Designing a helical minibinder against a Crocinitomicaceae DUF4296 protein

Target, a DUF4296 domain-containing protein or one domain of it: MPAPDNLISEAAMIPLIIDLQMLESHYQRMYSRPDVFKDALDSASNIVFEDQSVSRKQFEESYDYYASQPEVLFTIYEATLDTLNQRVSDRQQQPITQQ

Starting binder, 87 residues: NLIGQLEKIIEIAKTTAARVQIEAELAIENEDLEEEEVEELKEFVERVKEKAERVIKKAEKFLERVKNDDDFGDRIISIADSALGLN

The site is helical. Binder helices 1 and 2 cover the target's hydrophobic P70, F74, Y77 and L81, with salt bridges to its E24, E71, E78 and D82. Binder helix 3 lies against target M22, H26 and V88, and the binder's N-terminus reaches target S25 and Q28. All structures and outcomes here are computational predictions, not measured results.

The first variant, I12W, R47K and V48H, scores below the starting binder, which remains the working design. Tryptophan extends binder position 12 from target Y77 to L73 and F74. However, binder K47 loses arginine's salt bridge to target E71, and H48 puts a polar ring against target P70 and F74. Either cost could outweigh the added contact.

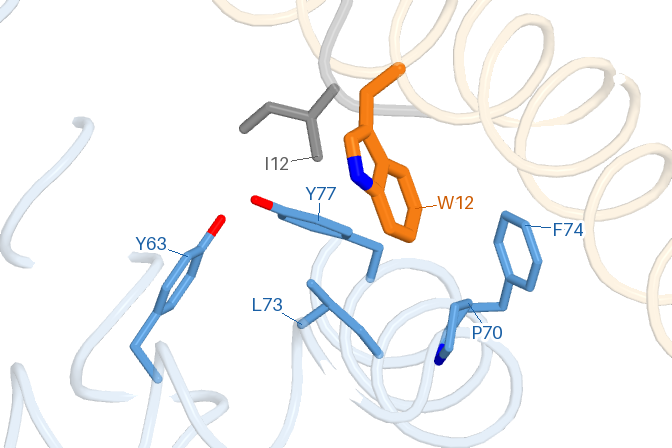
I12W near target L73, F74 and Y77, with the old side chain gray, the new one orange and target residues blue. These views use one predicted model apiece and draw its polar contacts as dashes; the text goes by what most predictions agree on, which may be fewer bonds.

With N1T, I12V and I77F, the modelled interface deteriorates. Binder T1 touches target Q28 without the former backbone hydrogen bond, V12 still meets target Y77, and F77 adds target S25 to its contact with R29. Binder I9 also loses target Q21 and L81, so looser seating of helix 1 may contribute.

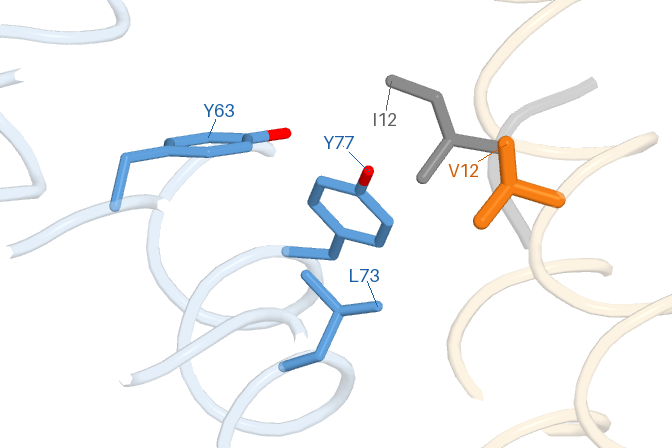
I12V with target Y63, L73 and Y77.

L2Y, A52P and F72Y together are predicted to be harmful. The tyrosines form hydrogen bonds to target Q21 and N85, but the N-terminal backbone bonds to target S25 and Q28 disappear. Binder P52 still touches target F74, though proline lacks an amide hydrogen and may strain helix 2.

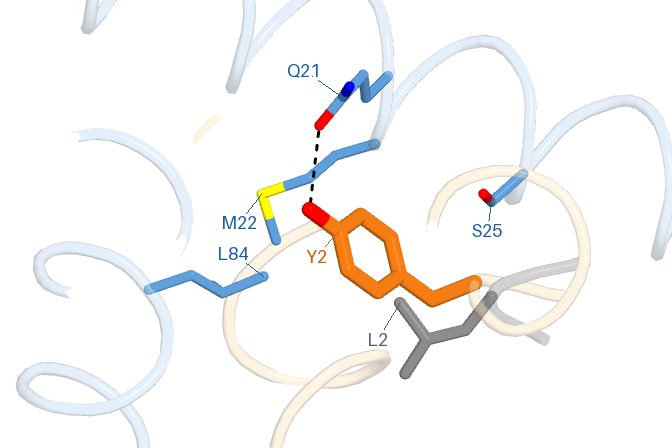
L2Y with target Q21, M22, S25 and L84.

Q5W alone is predicted to be helpful and enters the working design. In helix 1, glutamine lies against target Q21 and E24; tryptophan keeps Q21 and reaches T80, with target L84 also in contact in subsequent models. The broad ring probably covers this partly nonpolar patch better, enough to offset the lost salt bridge between binder K8 and target E24.

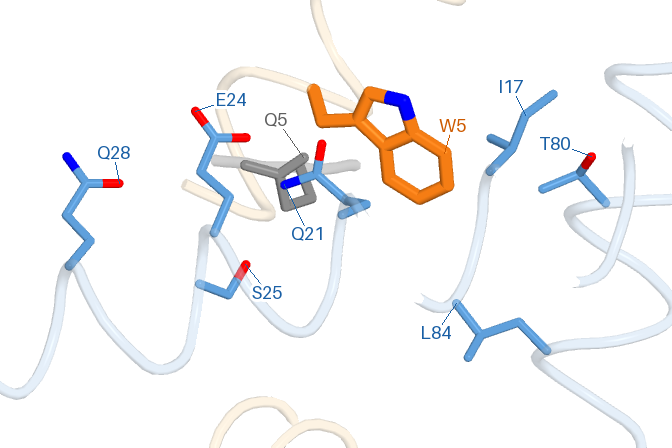
Q5W with target Q21, E24, T80 and L84.

The modelled interface improves with F44E, K51L and D81L, and all are carried forward. Binder F44 only grazes target E71, and E44 makes no steady contact. Binder L51 stays against target E71 and F74 while giving up lysine's salt bridge to E71 and hydrogen bond to T75. Binder L81 likewise stays on target H26 without aspartate's hydrogen bond. Nonpolar side chains may suit these aromatic neighbours, but no mutation is isolated.

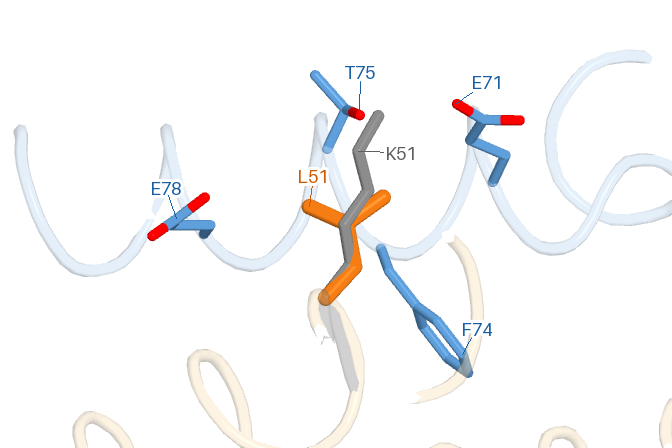
K51L with target E71, F74, T75 and E78.

N1L, L51K and D71Y score level with the working design and are not kept. Binder L1 retains the backbone bond to target Q28 and adds R29, K51 regains its hydrogen bond to target T75, and Y71 finds no steady partner. Unless the other mutations mask a loss, leucine is not essential at binder position 51.

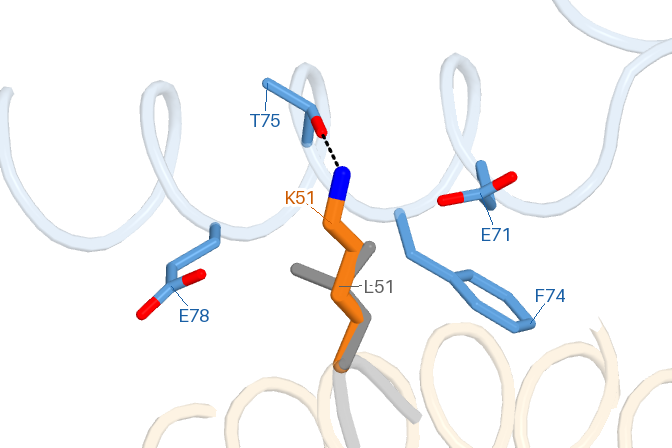
L51K with target E71, F74, T75 and E78.

I9Y, I12Y and K58L score far below the working design. Binder Y9 adds target L81 to its contact with Y77, and Y12 presses more firmly on target L73, F74 and Y77. In binder helix 2, L58 still touches target E78 and L81 but cannot form lysine's salt bridges to E78 and D82. Leaving those acids without this partner is a plausible cost, as is crowding by the tyrosines.

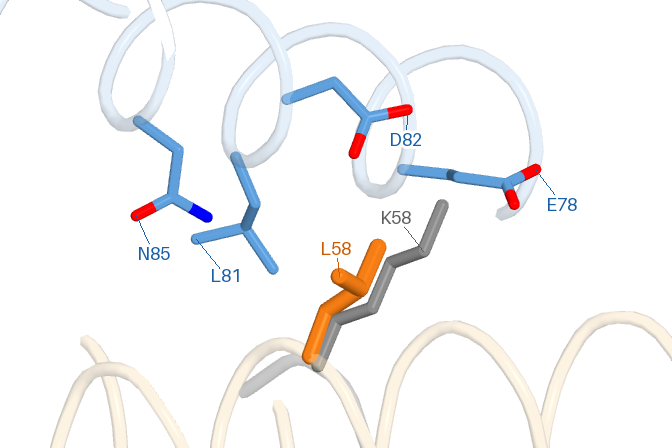
K58L with target E78, L81, D82 and N85.

The modelled interface deteriorates sharply with W5I, V48W and A52F. Binder I5 keeps target Q21 but loses T80 and L84. Binder W48 hydrogen-bonds to target E71 and leaves F74, while F52 occupies the surface at target P70 and F74. The variant probably underfills one patch and overfills another.

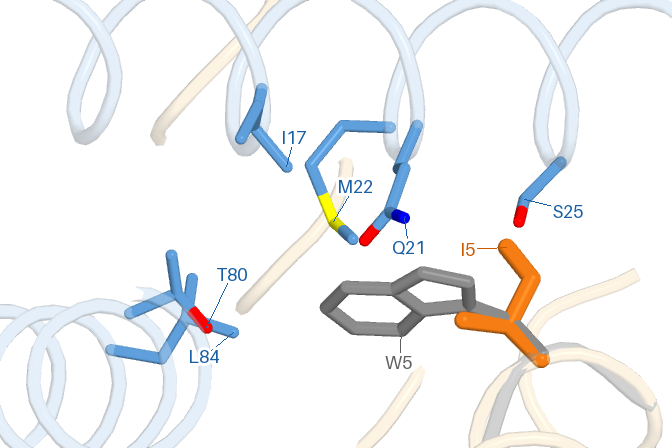
W5I with target Q21, T80 and L84.

I12A, L51F and L86R are predicted to be very harmful. Binder A12 touches only target Y77, and F51 spreads onto target T75 and E78, while binder V48 loses target F74 and binder K58 loses target L81 and D82. In the binder's tail, R86 abandons leucine's light contacts around target L23 and I47. Disturbed packing along helix 2 and a charge beside a hydrophobic patch are both possible causes.

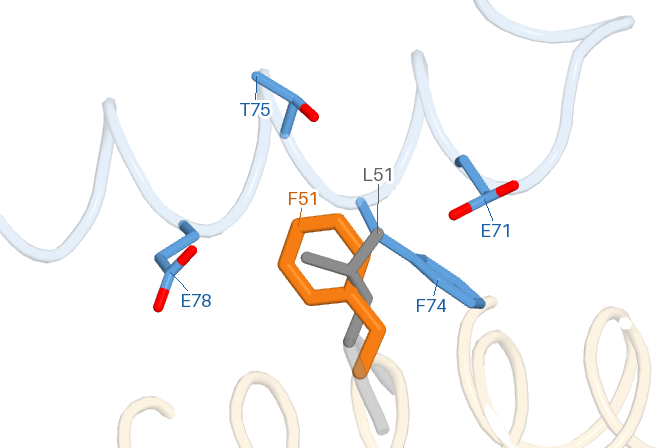
L51F with target E71, F74, T75 and E78.

W5F, R47E and I76H score below the working design. Binder F5 keeps target Q21 and T80 and exchanges L84 for I17. Binder E47 replaces the salt bridge to target E71 with a likely repulsion, and H76 in helix 3 trades target M22 for L84 while keeping V88. The charge reversal is a natural suspect, so this says little against phenylalanine itself.

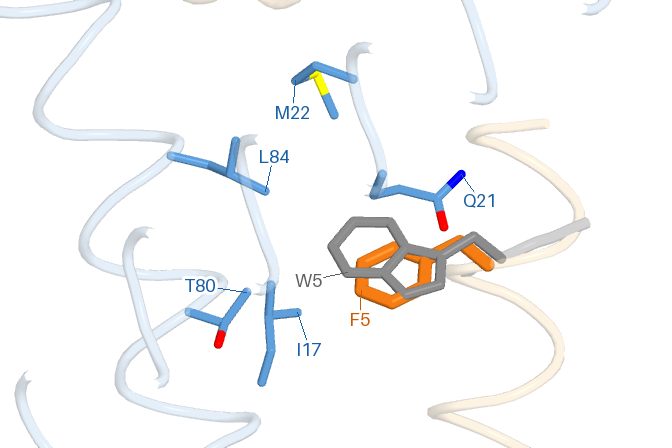
W5F with target I17, Q21, T80 and L84.

R75E is predicted to be harmless but brings no gain, and is left out. In helix 3, arginine only brushes target V88, R91 and Q92. Glutamate rests against R91 without a salt bridge, suggesting that charge matters little at this edge.

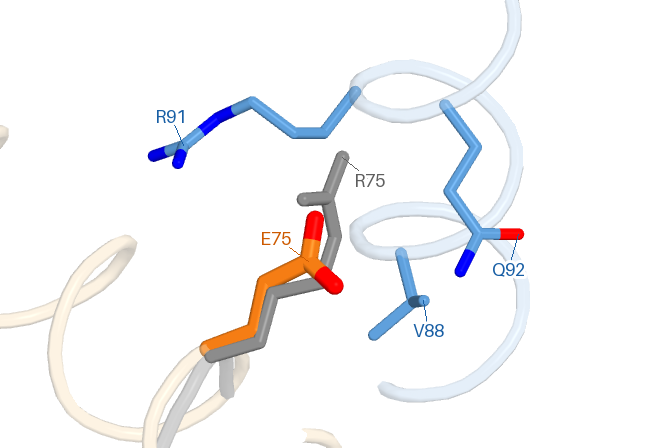
R75E with target V88, R91 and Q92.

With V55Y alone, the modelled interface deteriorates. Valine in helix 2 fits against target F74, Y77 and E78, whereas tyrosine leaves F74 and reaches target L81. Binder W5 also loses target T80, and binder K58 loses target D82. The ring seems too large for this central position and appears to unsettle its neighbours.

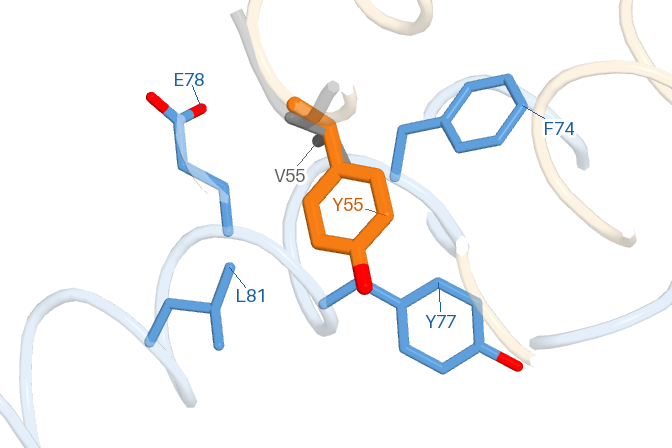
V55Y with target F74, Y77, E78 and L81.

A17I makes no appreciable difference to the prediction and is not adopted. Alanine in helix 1 is only just within reach of target F74, and isoleucine has no steady contact, so the added bulk apparently buys no interface.

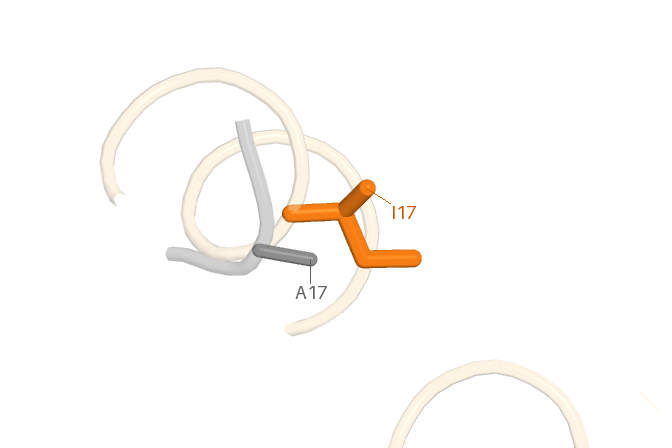
A17I, with no target residue close enough to be drawn.

D74E is predicted to be neutral, and aspartate stays. Both acids form a salt bridge from binder helix 3 to target R29, whose flexible side chain presumably accommodates either length.

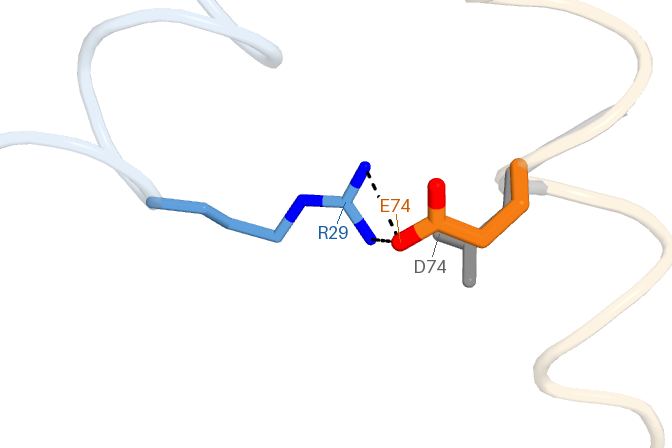
D74E with target R29.

K58I, A59R and R75Y score far below the working design. Binder I58 loses the salt bridges to target E78 and D82. Binder R59 replaces an alanine near target L81 and bonds to target Q21 and E24, while Y75 engages target R87, V88 and R91. The binder shifts on the target and loses its N-terminal backbone bonds, so the new contacts seem to come at the expense of the original fit.

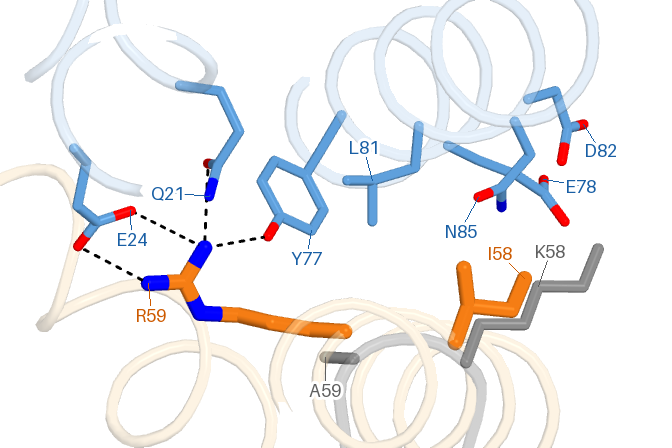
K58I and A59R, with the old binder laid onto the new pose, near target Q21, E24, E78, L81 and D82.

N1G, R65Q and F72V score above the working design and are kept. Binder G1 preserves the backbone bond to target Q28, Q65 brushes target N85 and V88 where arginine has no steady contact, and V72 still meets target V88. Binder A59 now rests on target L81, and binder F62 moves from target N85 to V88. Smaller side chains may allow closer seating, though the contacts do not clearly explain the gain.

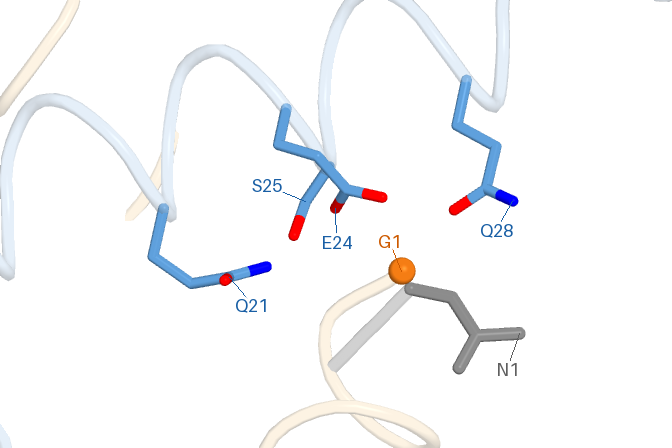
N1G with target Q21, E24, S25 and Q28.

This last variant is the best overall, carrying N1G, Q5W, F44E, K51L, R65Q, F72V and D81L. It scores far above the start, and its interface is predicted with confidence.

Final binder: GLIGWLEKIIEIAKTTAARVQIEAELAIENEDLEEEEVEELKEEVERVKELAERVIKKAEKFLEQVKNDDDVGDRIISIALSALGLN

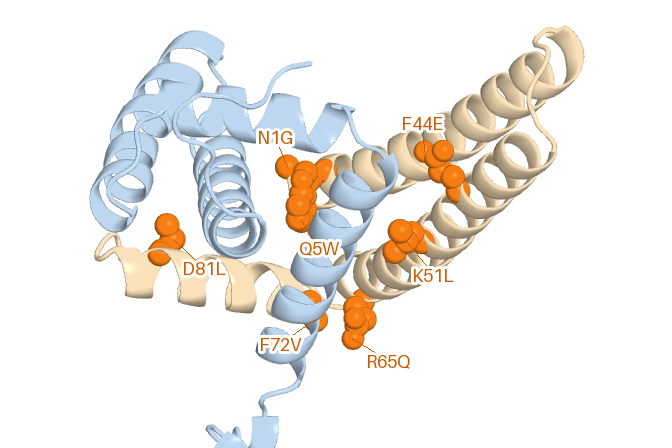
The final complex, with the target pale blue, the binder pale orange and side chains that differ from the start as orange spheres.

The predictions favor a large aromatic at binder position 5, against target Q21, T80 and L84; tryptophan there is the only gain traced to a single mutation. Over target P70, F74, Y77 and L81, they favor compact nonpolar side chains, as in binder I9, A13, V48, A52, V55 and A59. The best design also holds binder F62 against target L84 and V88, hydrophobic helix 3 residues against target M22, L23 and H26, and N-terminal backbone bonds to target S25 and Q28.

The predictions also favor keeping binder R47 opposite target E71, K58 opposite target E78 and D82, and isoleucine at binder position 12, although these are only ever changed alongside other mutations. Binder positions 17, 74 and 75 tolerate the single mutations tried. The predictions argue against added bulk near target F74, most clearly at binder position 55, and against losing the positive charges at binder positions 47 and 58.